# Shaping a minibinder against female-specific histamine-binding protein 2

The target is female-specific histamine-binding protein 2, a lipocalin from tick saliva.

Target sequence: MKLLILSLALVLALSQVKGNQPDWADEAANGAHQDAWKSLKADVENVYYMVKATYKNDPVWGNDFTCVGVMANDVNEDEKSIQAEFLFMNNADTNMQFATEKVTAVKMYGYNRENAFRYETEDGQVFTDVIAYSDDNCDVIYVPGTDGNEEGYELWTTDYDNIPANCLNKFNEYAVGRETRDVFTSACLE

The site is a sheet face carrying Y49, M71, E85, L87, M96 and F98, bordered by V47, F184, L189 and several acidic loops. Our 93-residue binder meets it with its first strand and second helix.

Starting binder sequence: DRYIRLFRNDDGDLALEVAFESGGKPRPYVLPFLPEEELENLDSDDVDDFFDEAEDRLRRLADDSDTDKDVVEAIFAALRLLRKMVRPALRKR

This is the structural model for those sequences.
Amino acid sequence: MKLLILSLALVLALSQVKGNQPDWADEAANGAHQDAWKSLKADVENVYYMVKATYKNDPVWGNDFTCVGVMANDVNEDEKSIQAEFLFMNNADTNMQFATEKVTAVKMYGYNRENAFRYETEDGQVFTDVIAYSDDNCDVIYVPGTDGNEEGYELWTTDYDNIPANCLNKFNEYAVGRETRDVFTSACLE
Amino acid sequence: DRYIRLFRNDDGDLALEVAFESGGKPRPYVLPFLPEEELENLDSDDVDDFFDEAEDRLRRLADDSDTDKDVVEAIFAALRLLRKMVRPALRKR
Repeated sequence: MKLLILSLALVLALSQVKGNQPDWADEAANGAHQDAWKSLKADVENVYYMVKATYKNDPVWGNDFTCVGVMANDVNEDEKSIQAEFLFMNNADTNMQFATEKVTAVKMYGYNRENAFRYETEDGQVFTDVIAYSDDNCDVIYVPGTDGNEEGYELWTTDYDNIPANCLNKFNEYAVGRETRDVFTSACLE
Repeated sequence: DRYIRLFRNDDGDLALEVAFESGGKPRPYVLPFLPEEELENLDSDDVDDFFDEAEDRLRRLADDSDTDKDVVEAIFAALRLLRKMVRPALRKR
């Protein structure tokens, strides 16, 4: 009979623990698509909609959040920060809610150029999310889940009805094996 | 706490409620009204007029009260975002 089913699986899992950063966190290979400050400044002129996510709950947007949109203002070039305004819905209230957060471009995973967003809430909580892949009009964002939040991926676009193929392909690639859901759809704006 | 609520009033017209902490109660702004029969045929000018009037009334109310300026600015920013979402959605129907 099989006697080493769990032991073999455990050995394989332990050999994979070395290095906790995602494979796409390679500045030489992917850095051209991971410029956080450029991405934040793009929000100043455009609304970005979270069209897909792999997780359901967020400390700011609440449980089972949907219909998340963002726009930035108040660019501070010296700090590499903007003021982000969010609209969102969740299961606690059928009304559209809003939140304002300061968002700063920062470095993660030993990068030489800023590849991540640090969010600061009104009550002083700090969250850091990482660009997995960014292009014109779309972003794939990784949420590490190390700040009391859920780990997962988000897909953001400027056009929720026409998701750019390059960002969609990267989202699907990086989110492989995860359950995905639609977040912002045309139903949000009836 | 703080929210934005679009709703139908007793006549079926579209109205806006914006809530923030001031004396423990939300302060609804029911302005401007979009008649129910026009809701199927909204254009971008109608949306702009609705939000312009809502902002004008919010500004006057903020001037007449001791509402925290940071709260007022957050509400204006949220209204700007909502307007920018709604205007293009009219073209996608």

The structures are models, and every gain or loss of binding is computed rather than measured. Mutations always refer to the binder.

## 1. R2W, I4V, A74N, K92E

This variant ranks far worse than the start and cannot be placed reliably on the target. Originally, binder R2, I4 and A74 surround target F98, while R2 pairs with target E122 and K92 with target D159 and D161. Removing both positive charges plausibly hurts, though four simultaneous mutations obscure the cause.

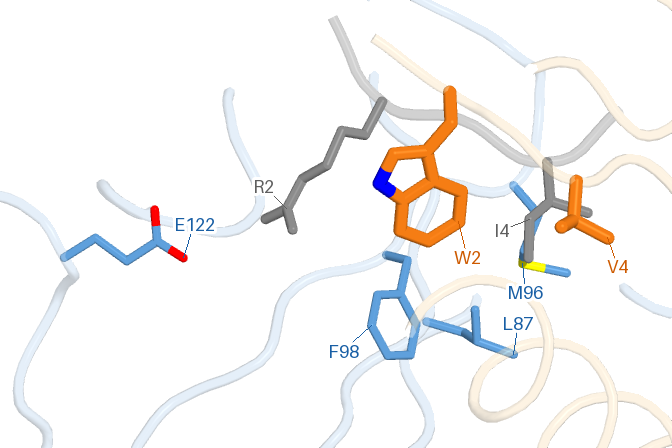
I4V and R2W near target L87, M96, F98 and E122, with old side chains gray, new ones orange and target residues blue. Throughout, dashed lines are the polar contacts of just the one model drawn; the description keeps to bonds found in a majority of the models.

## 2. R2N, M85N

Predicted affinity decreases sharply, again without a dependable pose. Binder M85 normally lies against target V47, Y49, G69, L87, F184 and L189. A short, polar asparagine seems ill suited to that greasy patch, but the R2 charge is lost too.

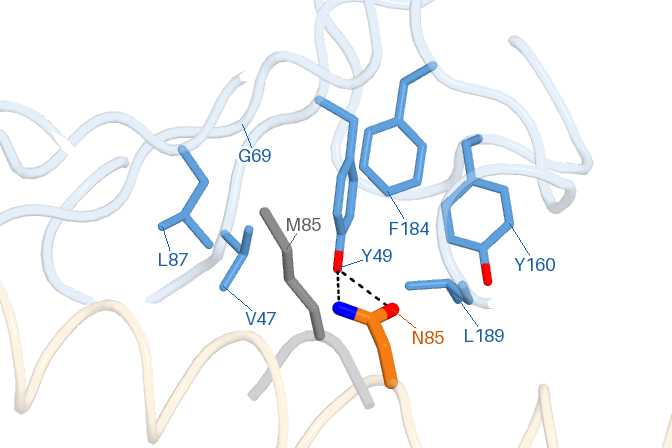
M85N amid target V47, Y49, L87, F184 and L189.

## 3. R2K, I75Y, L81K, K92P

These mutations are predicted to be very damaging, and the binding geometry becomes uncertain. Binder L81 normally sits among target V47, M71 and L87, where burying a lysine should be costly. Proline also removes the K92 charge and may disturb the helix, while tyrosine adds bulk beside target F98. The starting design remains our working design.

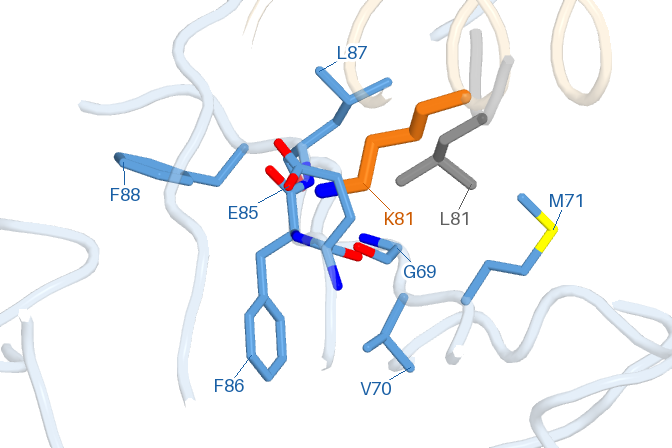
L81K laid onto the earlier design's pose, near target M71, E85 and L87.

## 4. E73K, A74S

The pair is predicted to strengthen binding and becomes the working design. Binder E73 had no persistent partner, whereas lysine forms a salt bridge with target D74. Binder S74 trades alanine's contact with target F98 for hydrogen bonds to target E85 and T100. Both appear to suit this polar edge, and binder R80 also gains a salt bridge to target E45.

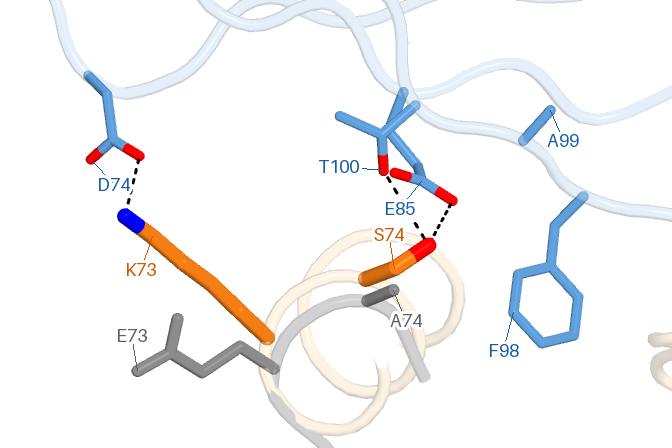
A74S and E73K beside target D74, E85, F98 and T100.

## 5. D1K, K84E

This variant ranks better, and both mutations are carried forward. Binder K1 pairs with target D93, where the aspartate had no steady contact. Binder E84 keeps the contact with target M71 but gives up V47, and both K84's and R80's bridges to target E45 disappear. The new terminal salt bridge may outweigh these losses; the contacts show no clear benefit from E84.

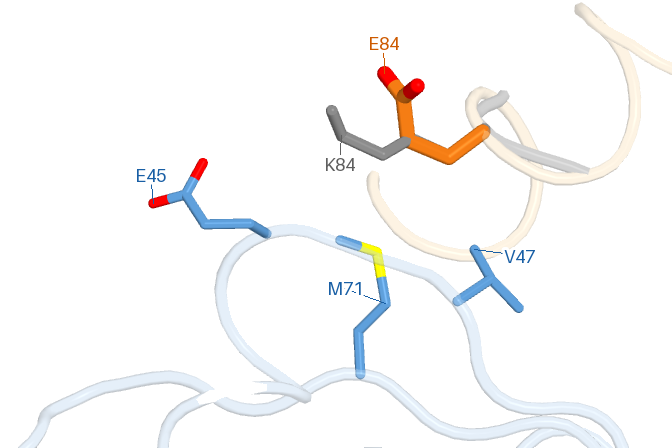
K84E near target E45, V47 and M71.

## 6. A19G, I75D, P88S, A89R

Predicted affinity decreases, so the working design stands. Binder R89 gains a hydrogen bond to the backbone of target L189, while S88, like the proline, only grazes target Y49. However, I75D puts a carboxylate against target F98, A19G loses a faint contact with that ring, and binder E21 now approaches the like-charged target D93. Any of these could offset the gain.

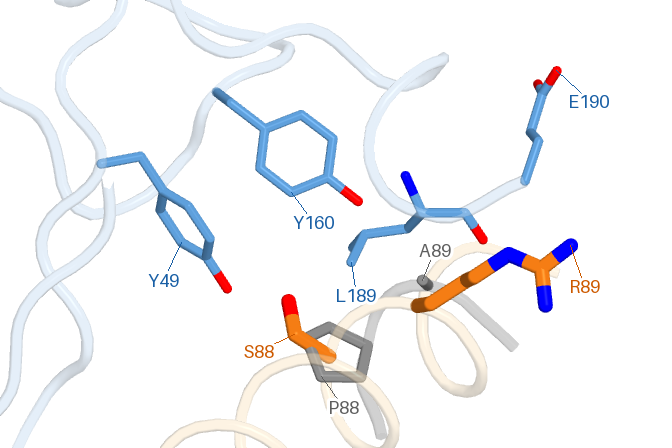
A89R and P88S near target Y49, Y160 and L189.

## 7. D64E, L81V

These mutations are predicted to be tolerated, with no real gain, and are not kept. Binder position 64 has no lasting target contact either way. Valine at 81 reaches fewer target residues than leucine but still meets M71 and L87, suggesting that a smaller hydrophobe suffices.

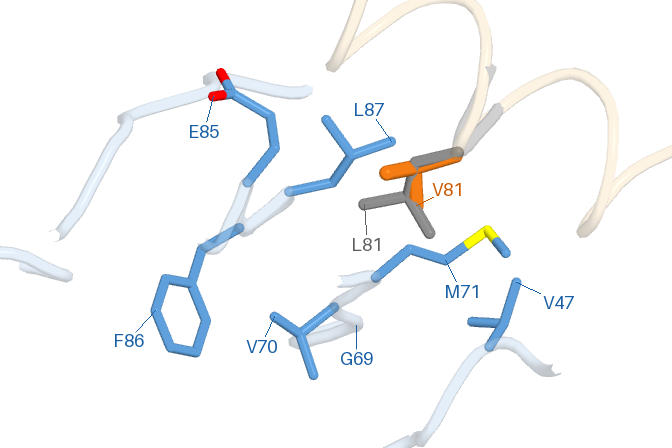
L81V facing target V47, M71, E85 and L87.

## 8. R5K, I75V, L81V, P88D

The combination is predicted to be advantageous and becomes the working design. Binder D88 hydrogen-bonds to target Y49, which proline only brushed, and K5 sits more closely against target N95. Binder V75 retains target F98, and V81 contacts target V47, M71, E85 and L87. Since L81V brought no gain in variant 7, the other mutations probably matter more, perhaps especially the new hydrogen bond.

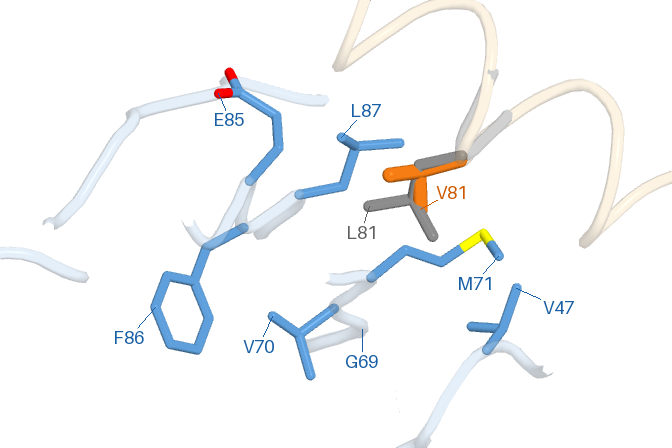
L81V with target V47, M71, E85 and L87 around it.

## 9. R2L, A19V, S74V, R80L

This set is predicted to weaken binding greatly. Binder L2 and V74 touch target F98 but cannot reproduce the salt bridge to target E122 or the hydrogen bonds to E85 and T100. Binder L80 loses arginine's hydrogen bonds to the backbone of target V44 and A72, and K73's salt bridge also goes. Hydrophobic contact seems a poor substitute for this polar network.

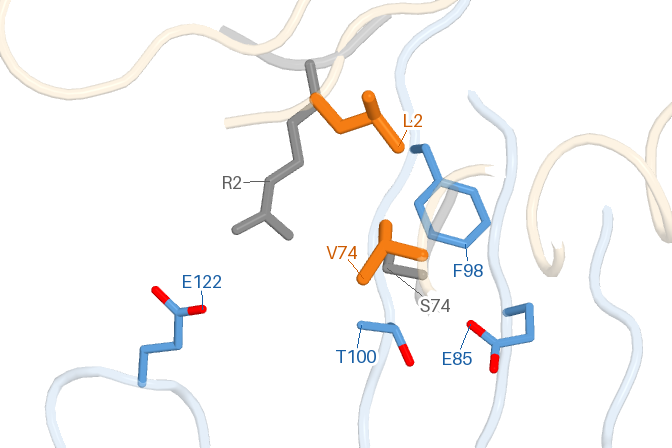
R2L and S74V near target E85, F98, T100 and E122.

## 10. R2K, I4L

The ranking is essentially unchanged, and we keep the working design. Binder K2 preserves arginine's contacts with target F98 and E122, so R2K is unlikely to explain variant 3. Binder L4 loses side-chain contact with target M96 but keeps the backbone hydrogen bond to it and still touches F98.

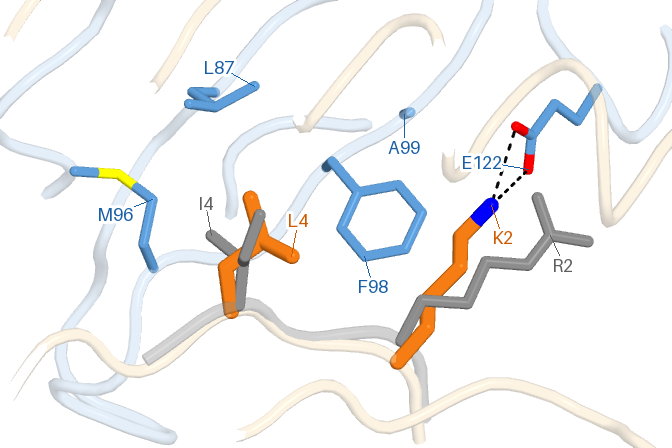
R2K and I4L beside target M96, F98 and E122.

## 11. I4L, F7Y

Predicted affinity holds level, and neither mutation is adopted. Binder L4 now leans on target L87 and F98 rather than M96 and F98, with the backbone bond intact. Neither residue at binder position 7 engages the target steadily.

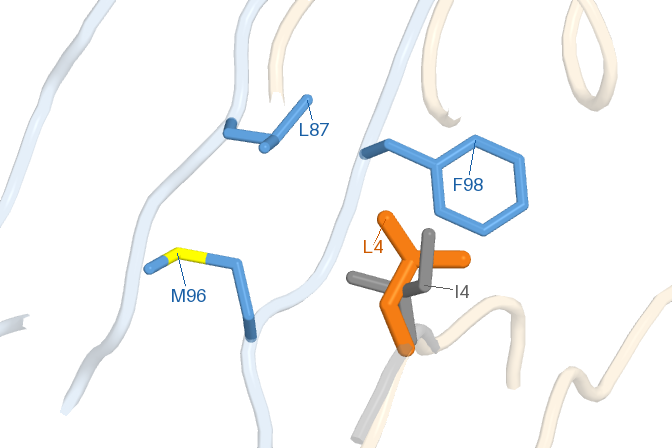
I4L beside target L87, M96 and F98.

## 12. A78L, E84K

This variant ranks far worse. Binder K84 regains target V47, and since earlier working designs carried this lysine, suspicion falls on position 78. Alanine there nestles against target E85 and F98; leucine contacts L87 and F98 instead. Binder S74 loses both hydrogen bonds and V75 leaves target F98, as though the added bulk props the helix away.

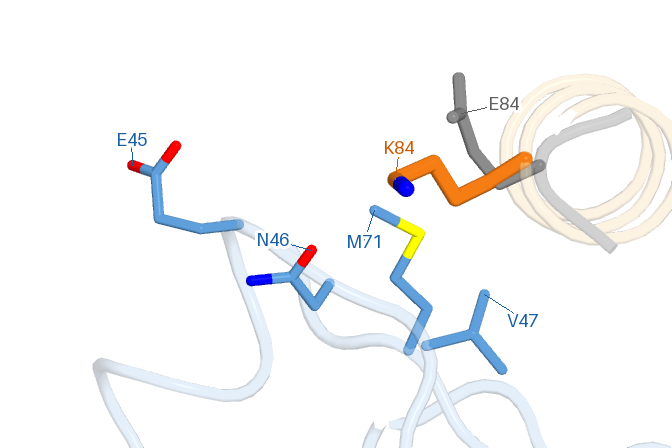
E84K near target E45, V47 and M71.

## 13. I4T, K73R, M85Q, D88E

Predicted affinity decreases steeply, and the pose shifts. Binder T4 makes its backbone hydrogen bond to target F98, while binder L6 takes over M96, suggesting a slipped strand register. Binder R73 loses target D74, and Q85 only skims the hydrophobic patch that methionine occupied. Binder E88 still hydrogen-bonds to target Y49, making it the least obvious culprit.

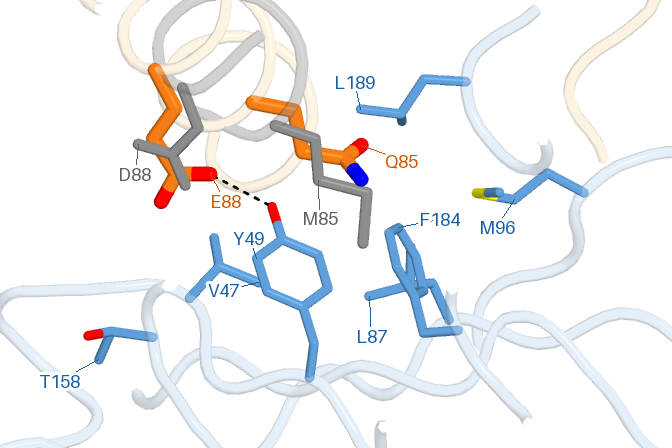
M85Q and D88E near target V47, Y49, L87, F184 and L189.

## 14. K1I, Y3V, S74N, A78G

These mutations are predicted to be severely damaging. Binder I1 forfeits the bridge to target D93, V3 loses target N95, and N74 lacks serine's hydrogen bonds. Binder G78 makes only faint contact and may loosen the helix. Binder R2 and K92 each lose a salt bridge as well, so the damage looks widespread.

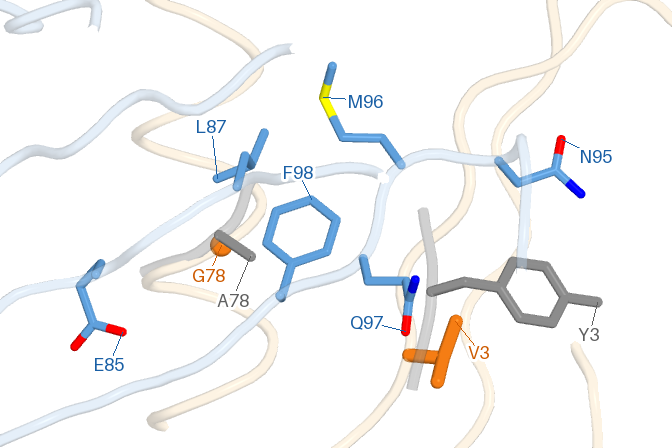
Y3V and A78G near target E85, L87, N95 and F98.

## 15. L82A, M85I

This variant ranks about the same and is not adopted. Binder position 82 is marginal to target L87 before and after. Binder I85 keeps only target V47 and Y49 from methionine's broad footprint. Set beside the asparagine and glutamine variants, this suggests that hydrophobicity matters more here than reach.

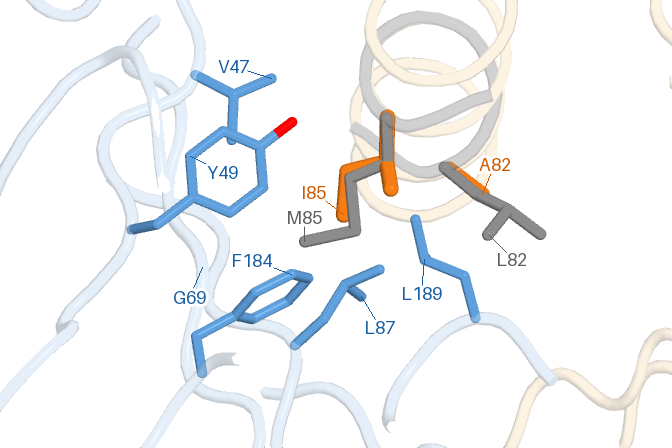
M85I and L82A near target V47, Y49, L87, F184 and L189.

## What the target wants

The best design is variant 8, which carries D1K, R5K, E73K, A74S, I75V, L81V, K84E and P88D. It ranks far better than the start, with a confidently modelled interface.

Final binder sequence: KRYIKLFRNDDGDLALEVAFESGGKPRPYVLPFLPEEELENLDSDDVDDFFDEAEDRLRRLADDSDTDKDVVKSVFAALRVLREMVRDALRKR

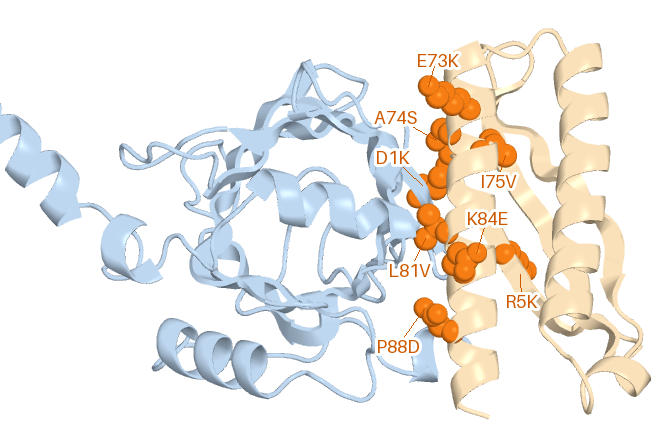
The final complex, with the target pale blue, the binder pale orange and side chains that differ from the start as orange spheres.

The predictions favor a hydrophobic center: isoleucine or leucine at binder position 4, with its backbone paired to target M96; valine or isoleucine at 75 against target F98; valine or leucine at 81 over target M71 and L87; and methionine or isoleucine at 85 by target V47 and Y49. Alanine appears to be the size that fits at 78.

Around that center, they favor positive charges at binder positions 1, 2, 73 and 92, facing target D93, E122, D74 and the D159/D161 pair, respectively. Hydrogen bonds complete the rim: binder S74 to target E85 and T100, binder R80 to the target backbone, and binder D88 to target Y49.

The modelled results argue against polar or charged residues in the center, leucine or glycine at 78, and exchanging the rim's polar partners for hydrophobes. Every variant changed several residues, so these preferences remain inferences.